The target was a metallo-beta-lactamase domain-containing protein from Porphyromonas.

Target sequence: MDSTYIHRPSFAAHRLIIGETSFSYPLLWLDTTSGCWELSSFSHESEAVVFLSGSLLLCPADLSPHLPADTQSVTLSEMQSRLHLLQTVPVHLYHFPTVSSLAHLLR

Starting nanobody, numbered sequentially along the chain: QVQLVESGGGLVQAGDSLTLSCAASGRTPSVFISGWFRQHPGKEREFVASISRLSGRTYYADSVKGRFTISRDDVKNMVYLQMNSLKPEDTAVYYCAASRGLEHSDRAEEYDYWGQGTQVTVSS

Predicted starting complex, target first:
């Protein structure tokens, strides 16, 4: 096990963006069995959750990350479906602290 | 590699309807935007319609809004263009296209994969 490994990181933020859609106050974690990101609603900060102000972006690993000009808000179940479909390809998770900031690769 | 094949083109009369189909084959496609473009004789390809696999959202060129409908069947991995109330000015070669990106674009250069095209001719 790599010593830089965060055992089970969970990320929360103001928004999760996938393509042209968004979901407010996401809680994302990496499922160790599937190796895929999973999503729920964030309601409270806890000792196991890292809250990152701004937006999380999930996109194919071979594409450059960018924030879209506009997004449509969707439900949790709709975003979960998109999350699972998107992960049929390798993905990267990015953090944008502000709309004008550079993307910070999280994983 | 993704391979796109159009079908359903032909000769019809003004006011008729026609359905174009686009089959994707090969490896499971790594594409999230599917679209249709058309090319009139002597002109550049122009955007007709697109659909997002992730959101189901659809986009149309103004010239076809209300007459054309794009749809997708994920089980069959098929994309369709239903064309109603056809006009002579709809006469063109229709191309199926797909993009690895996650966002709609009406620009042909944003699409990574293309079919060979199918002719649609609408007589008056």
């Amino acid at each position: 096990m790599d010593s830089t490994y965060i055992h089970r990181p969970s990320f929360a933020a103001h928004r999760l963006i996938i393509g042209e859609t968004s979901f407010s106050y996401p809680l994302l974690w990496l499922d160790t069995t599937s190796g895929c990101w999973e999503l729920s609603s964030f309601s409270h900060e806890s000792e196991a959750v890292v809250f990152l102000s701004g937006s999380l972006l999930l996109c194919p690993a071979d594409l450059s990350p960018h924030l879209p000009a506009d997004t449509q808000s969707v439900t949790l179940s709709e975003m979960q479906s998109r999350l699972h479909l998107l992960q049929t390809v390798p993905v990267h998770l990015y953090h944008f602290p502000t709309v004008s900031s550079l993307a910070h690769l999280l994983r | 590699q993704v391979q796109l094949v159009e079908s359903g083109g032909g000769l019809v009369q003004a006011g008729d309807s026609l359905t174009l189909s686009c089959a994707a084959s090969g490896r499971t496609p790594s594409v999230f935007i599917s679209g249709w473009f058309r090319q009139h004789p002597g002109k550049e390809r122009e955007f007709v319609a697109s659909i997002s696999r992730l959101s189901g959202r659809t986009y149309y060129a103004d010239s076809v809004k209300g007459r054309f409908t794009i749809s997708r069947d994920d089980v069959k991995n098929m994309v369709y263009l239903q064309m109603n109330s056809l006009k002579p000015e709809d006469t063109a070669v229709y191309y199926c296209a797909a993009s690895r990106g996650l966002e709609h674009s009406d620009r042909a250069e944003e699409y990574d994969y293309w079919g060979q095209g199918t002719q649609v001719t609408v007589s008056s």

All structures and effects on binding described here were computed predictions, presumably reasonable but not measured.

The first mutant changed the binder's Gly101 to Met and Leu102 to His, both in CDR3, and its predicted affinity decreased. Met101 only grazed the target's Leu63, as glycine had. His102 kept leucine's contacts with the target's Gly19, Cys59 and Pro60 but lost Leu86, while the binder's Phe32 gained Pro60. A polar ring may have suited this largely nonpolar patch poorly, although either replacement could have been responsible.

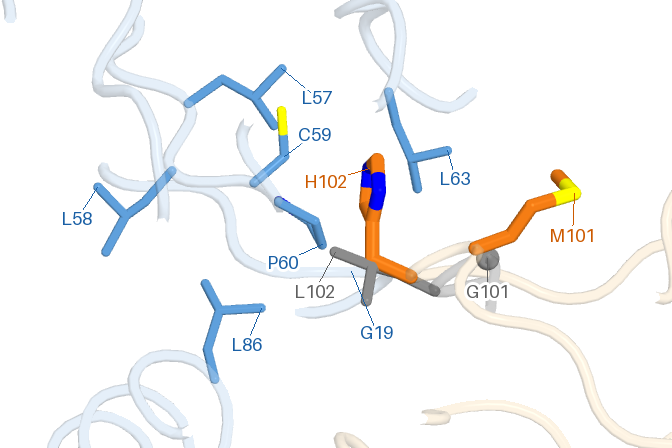
Leu102 to His and Gly101 to Met near the target's Gly19, Pro60, Leu63 and Leu86, with old side chains gray, new ones orange and target residues blue. Throughout, dashed lines are the polar contacts of just the one model drawn; some don't hold up in repeat predictions, and the text doesn't count them.

Leu54 to Thr, in CDR2, was predicted to weaken binding greatly. Leucine had made a backbone hydrogen bond to the target's Arg82 and rested against Leu85 and Leu86 on the same helix. Threonine kept the bond but reached neither leucine, suggesting that the longer hydrophobic side chain mattered. Elsewhere, the binder's Ser30 gained a hydrogen bond to the target's Thr88, and its Glu103 lost contact with the target's Glu20.

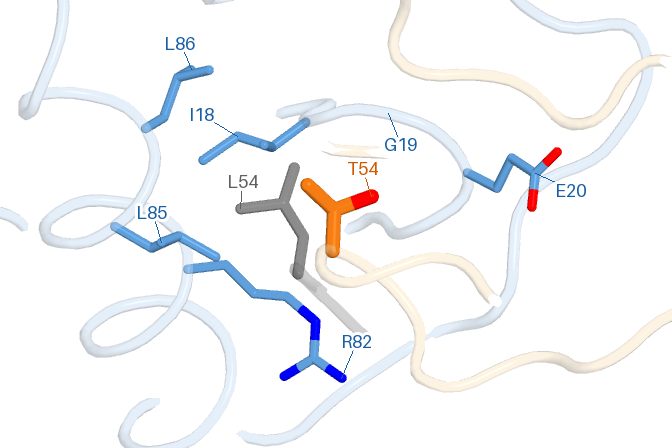
Leu54 to Thr beside the target's Arg82, Leu85 and Leu86.

Ser55 to Gln in CDR2, together with Glu103 to Thr in CDR3, left predicted affinity about the same. Serine had hardly engaged the target, whereas Gln55 met its Glu20 and formed a backbone hydrogen bond to its Arg82. Thr103 still touched Glu20 but gave up glutamate's contact with the target's Pro68 and hydrogen bond to His66. The binder's His104 also lost its backbone bond to Glu20. Gains and losses may have cancelled, and the starting design remained the incumbent.

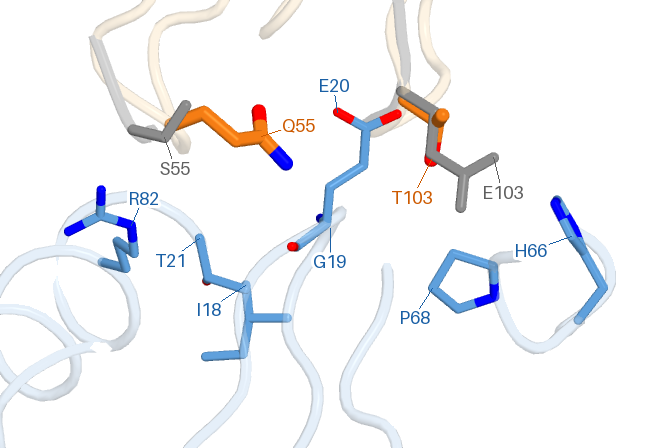
Glu103 to Thr and Ser55 to Gln with the target's Glu20, His66, Pro68 and Arg82.

Glu103 to Ile ranked higher, and this mutant became the incumbent. Isoleucine could not keep the hydrogen bond to the target's His66, but it nestled against Gly19, Glu20, His66 and Pro68. The replacement also removed a negative charge from beside the acidic Glu20. Better nonpolar packing and less repulsion probably outweighed both the lost bond and the contact that the binder's Leu54 gave up with the target's Leu86.

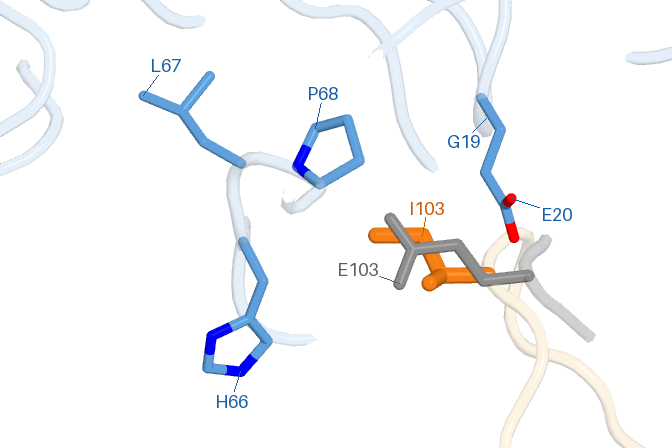
Glu103 to Ile among the target's Gly19, Glu20, His66 and Pro68.

A predicted loss followed from Arg100 to Asn in CDR3. Arginine had formed a salt bridge with the target's Asp62 and lain against Leu63. The short, neutral asparagine made no bridge and scarcely reached Leu63, so charge and length both seemed useful here. Farther away, the binder's Phe32 left the target's Leu85, and its Arg57 lost a salt bridge to the target's Glu20.

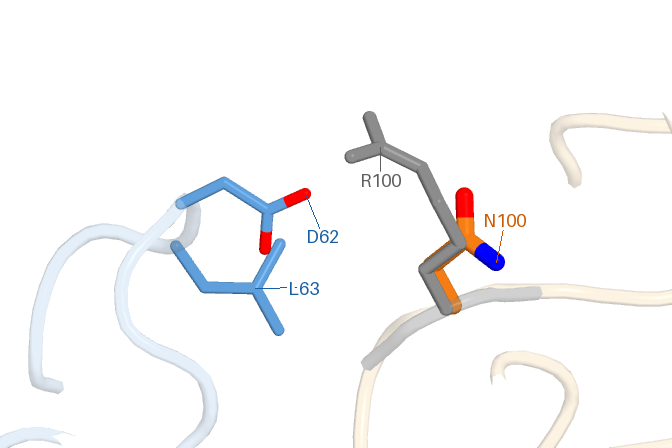
Arg100 to Asn opposite the target's Asp62 and Leu63.

The next mutant combined Ser30 to Tyr in CDR1 with Leu54 to Ala and ranked far lower. The complex could not be modelled reliably, so there were no new contacts to interpret. In the incumbent, Ser30 had only brushed the target's Val89, while Leu54 had covered its Leu85. Shortening that leucine was a plausible cause, given the threonine result, but the tyrosine could have contributed.

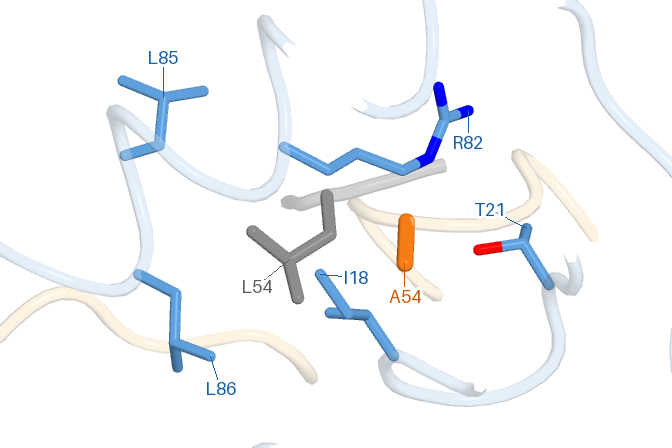
Leu54 to Ala near the target's Arg82, Leu85 and Leu86.

Pro29 to Tyr in CDR1, paired with Leu102 to Val, was predicted to boost binding, and both were carried forward. Proline had made no consistent contact. Tyr29 lay against the target's Thr88 and Val89 and formed a backbone hydrogen bond to Thr88, something proline, lacking an amide hydrogen, could never have done as a donor. The smaller Val102 retained the target's Gly19 and Pro60 but released Cys59 and Leu86. Meanwhile, the binder's Leu54 regained Leu86, and its Phe32 left the target's Leu85. The new CDR1 contacts offered an explanation, though neither replacement was tested alone.

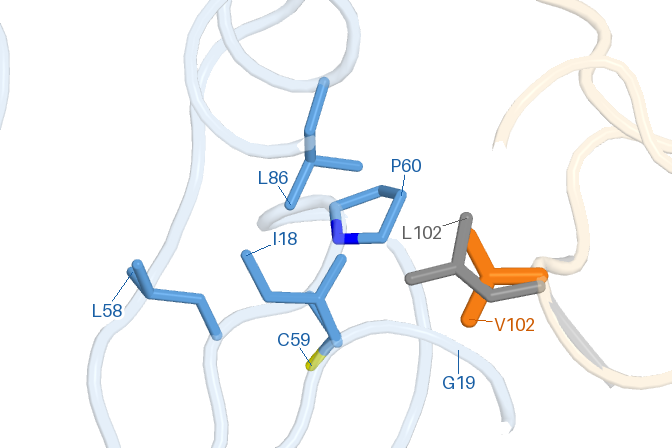
Leu102 to Val with the target's Gly19, Cys59, Pro60 and Leu86.

Predicted affinity decreased sharply with Gly101 to Phe and Val102 to Phe. No trustworthy arrangement of the two proteins emerged. Glycine had sat at the edge of the target's Leu63, and valine had fitted against its Gly19 and Pro60. Adjacent aromatic rings may have been too bulky for this space, or the loop may have needed glycine's flexibility.

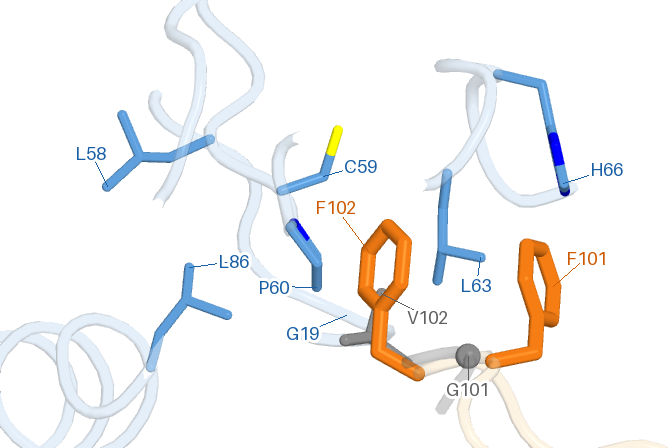
Val102 to Phe and Gly101 to Phe near the target's Gly19, Pro60 and Leu63.

Phe32 to Glu in CDR1, with Ser55 to Glu, brought a large predicted loss and left the binder's placement uncertain. Phe32 had rested on the target's Leu86 and Val89, where a carboxylate would be costly to bury. Ser55 had been only marginally in touch with the target's Thr21 and Arg82, but an acid there might have been repelled by the nearby Glu20. Either could have disrupted the interface.

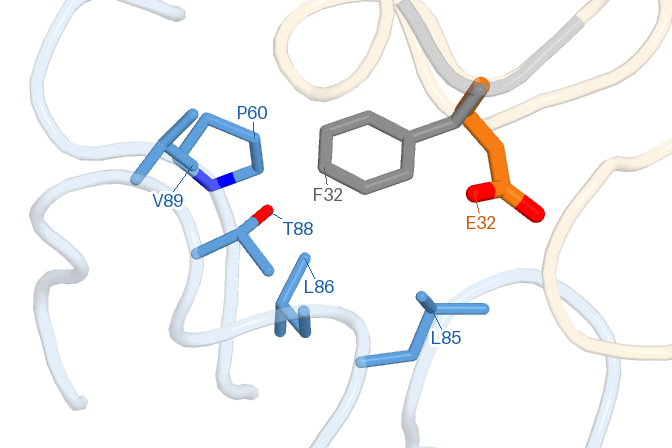
Phe32 to Glu near the target's Leu85, Leu86 and Val89, with the mutant laid onto the earlier design's pose.

A mutant carrying Tyr59 to Phe in CDR2 and Arg100 to Tyr also ranked far lower, again without a dependable model of the complex. The first replacement removed the hydroxyl that had hydrogen-bonded to the target's Glu20. The second removed the charge that had paired with its Asp62. Losing partners for both acids at once was a likely explanation.

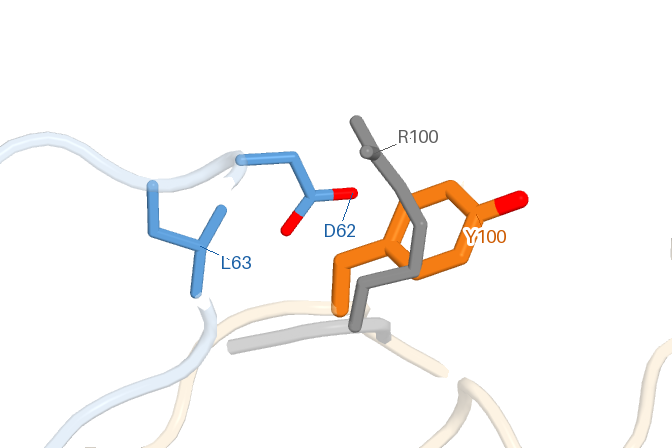
Arg100 to Tyr beside the target's Asp62 and Leu63.

Phe32 to Tyr, together with Arg53 to Glu in CDR2, was predicted to diminish binding greatly. Tyr32 stayed against the target's Leu86 and hydrogen-bonded to its backbone, but lost Val89. Glu53 hardly reached the target's Leu85, against which the longer arginine had lain. The binder's Arg57 also gained a salt bridge to the target's Asp70. The added polar contacts apparently could not make up for poorer nonpolar packing or the reversed charge.

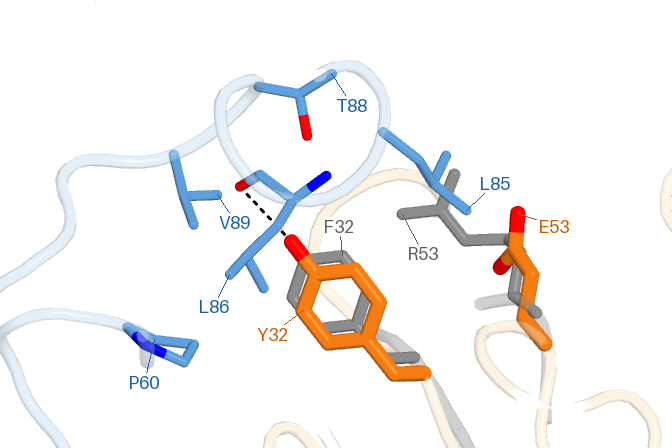
Phe32 to Tyr and Arg53 to Glu with the target's Leu85, Leu86 and Val89.

With Arg57 to Ile in CDR2 and His104 to Ser in CDR3, predicted affinity increased, and the pair entered the incumbent. Arg57 had by then been only loosely in touch with the target's Glu20, whereas isoleucine settled against its Gln72. Ser104 preserved histidine's backbone hydrogen bond to Glu20 and added a side-chain bond to the same residue. A small hydroxyl can suit a nearby carboxylate well, but the gain could have come from either position.

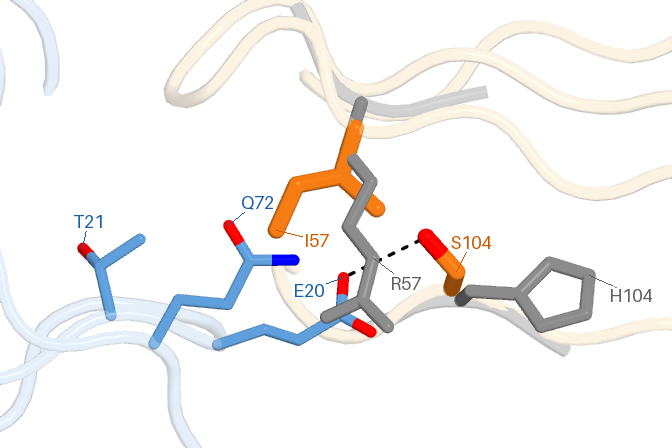
Arg57 to Ile and His104 to Ser near the target's Glu20, Thr21 and Gln72.

Gly101 to Pro ranked far lower. Glycine had only skimmed the target's Leu63, while proline pressed against Leu86, and the whole binder shifted. Its Ser52 and Leu54 gained contacts with the target's Arg82. However, its Tyr29 lost the backbone bond to the target's Thr88, and its Phe32 moved from the target's Leu86 and Val89 to Leu85. Proline's rigid ring probably altered CDR3 enough to displace CDR1, showing how a residue with little contact of its own could still matter.

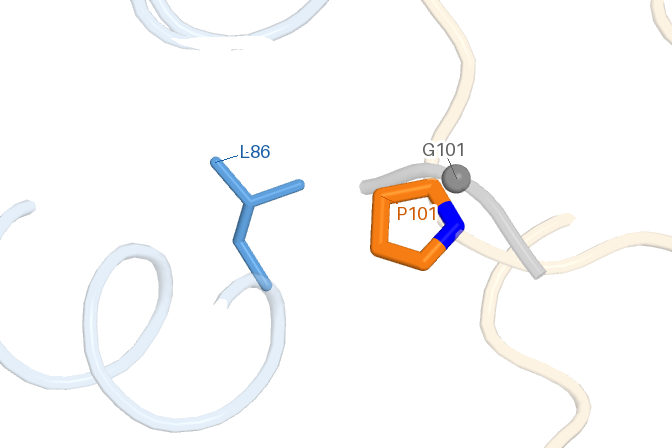
Gly101 to Pro beside the target's Leu86, with the old binder laid onto the new pose.

Phe32 to Tyr combined with Leu54 to Phe was predicted to weaken binding severely. Phe54 kept leucine's contacts with the target's Arg82, Leu85 and Leu86, and extended to Ile18 and further onto Arg82. Tyr32 again held the target's Leu86 without Val89, and the binder's Tyr59 lost its hydrogen bond to the target's Glu20. The larger side chains may have unsettled the fit, but these contacts did not fully explain so large a drop.

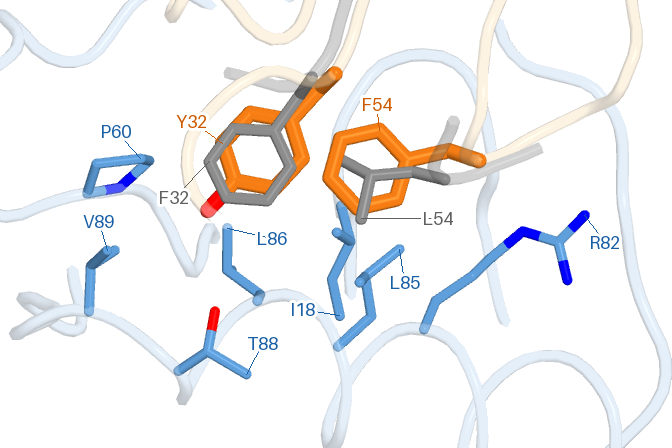
Leu54 to Phe and Phe32 to Tyr with the target's Ile18, Arg82, Leu85, Leu86 and Val89.

Phe32 to Trp with Leu54 to Gln gave a steep predicted loss, and no convincing complex was obtained. The original side chains had together covered the target's Leu85, Leu86 and Val89. Tryptophan may have crowded that patch, while glutamine offered a polar amide where leucine had supplied a hydrocarbon surface.

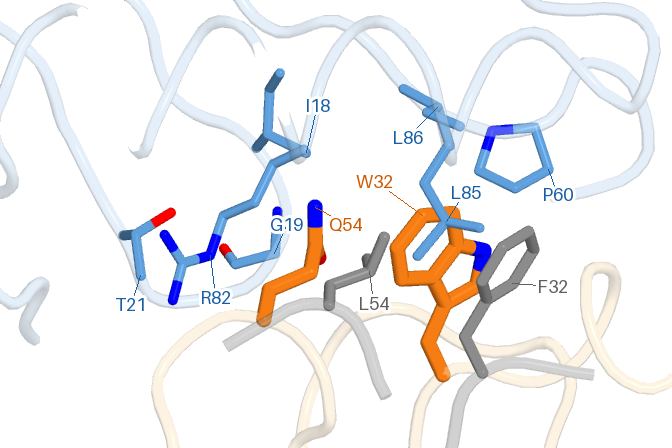
Leu54 to Gln and Phe32 to Trp near the target's Arg82, Leu85 and Leu86.

For Phe32 to Asn plus Leu54 to Phe, predicted affinity decreased greatly, and the binder's position was again unresolved. Asparagine was probably too small and polar to cover the target's Leu86 and Val89 as phenylalanine had. Phe54 had now appeared in two mutants that ranked far lower, but always alongside a replacement at position 32, so its own effect remained unknown.

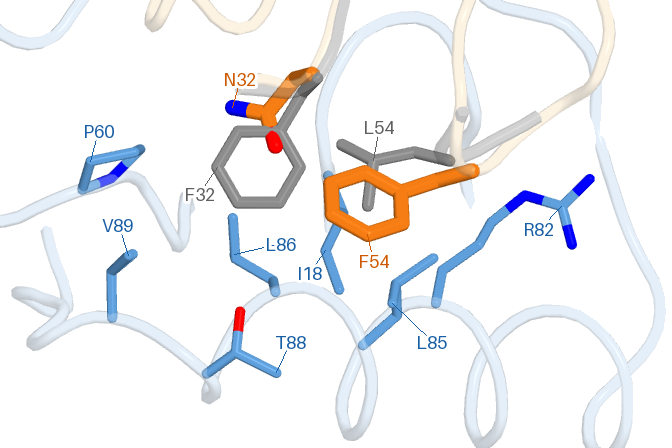
Leu54 to Phe and Phe32 to Asn near the target's Leu85, Leu86 and Val89, with the mutant laid onto the earlier design's pose.

Arg53 to Tyr and Tyr59 to Phe together were predicted to diminish binding substantially. Tyr53 made only glancing contact with the target's Leu85, where arginine's long, flexible chain had fitted. Phe59 stayed near the target's Glu20 but had no hydroxyl to bond with it. Each replacement gave up an interaction without adding one, and their shares in the loss could not be separated.

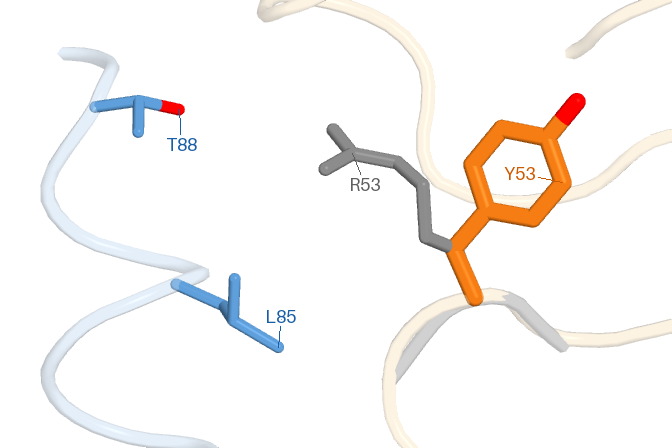
Arg53 to Tyr near the target's Leu85 and Thr88.

Arg100 to Leu ranked lower than the incumbent. The salt bridge to the target's Asp62 disappeared, and leucine made little contact with the neighboring Leu63 despite their matching chemistry. Since polar asparagine and nonpolar leucine had each fallen short, this position seemed to need arginine's positive charge and reach.

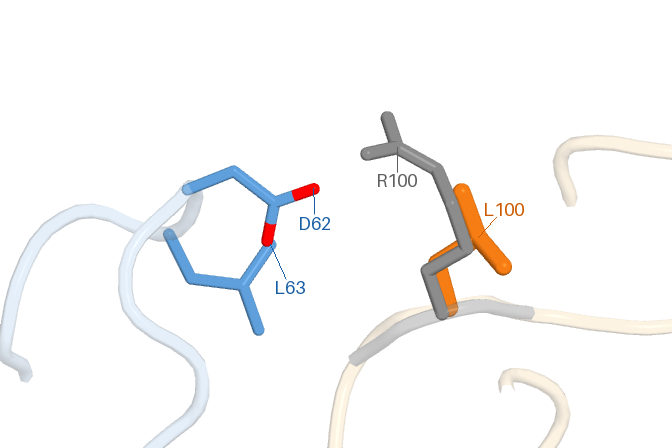
Arg100 to Leu opposite the target's Asp62 and Leu63.

The best design overall carried Pro29 to Tyr, Arg57 to Ile, Leu102 to Val, Glu103 to Ile and His104 to Ser. It ranked far higher than the starting nanobody, and its interface was predicted with confidence.

Final sequence: QVQLVESGGGLVQAGDSLTLSCAASGRTYSVFISGWFRQHPGKEREFVASISRLSGITYYADSVKGRFTISRDDVKNMVYLQMNSLKPEDTAVYYCAASRGVISSDRAEEYDYWGQGTQVTVSS

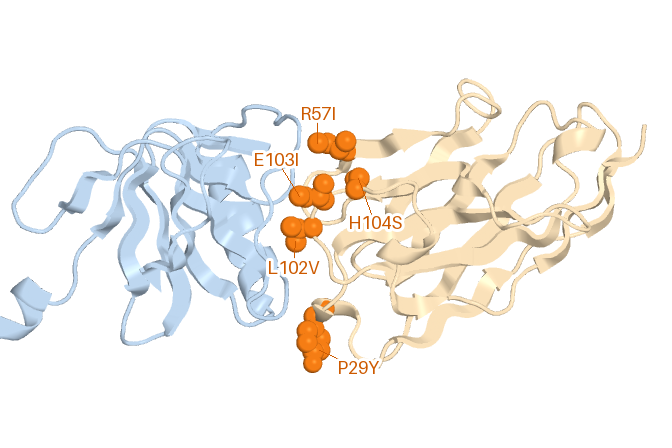
The whole final complex, with the target pale blue, the binder pale orange and the side chains that differ from the start as orange spheres.

The predictions favored close nonpolar cover for the target's Leu85, Leu86 and Val89. The binder supplied it through Leu54, which also held Arg82 by a backbone hydrogen bond, and through Phe32 and the long chain of Arg53. Tyr29 extended this edge to the target's Thr88. Over the target's loops and neighboring Pro60, the predictions favored branched hydrophobic side chains: Ile103 against Gly19, Glu20, His66 and Pro68, and Val102 against Gly19 and Pro60. Ile57 added contact with the target's Gln72. The target's acids were best served by specific partners, with Arg100 for Asp62 and the hydroxyls of Tyr59 and Ser104 for Glu20.

Single replacements in the binder argued against a short polar residue at 54, proline in place of Gly101, a neutral residue at 100 and glutamate rather than isoleucine at 103. Evidence for the other positions came only from pairs, but it cautioned against changing Phe32, Arg53 or Tyr59, or adding bulk at 101 and 102. Throughout, the predictions favored new contacts that left the existing hydrophobic fit and the partners of Glu20 and Asp62 largely in place.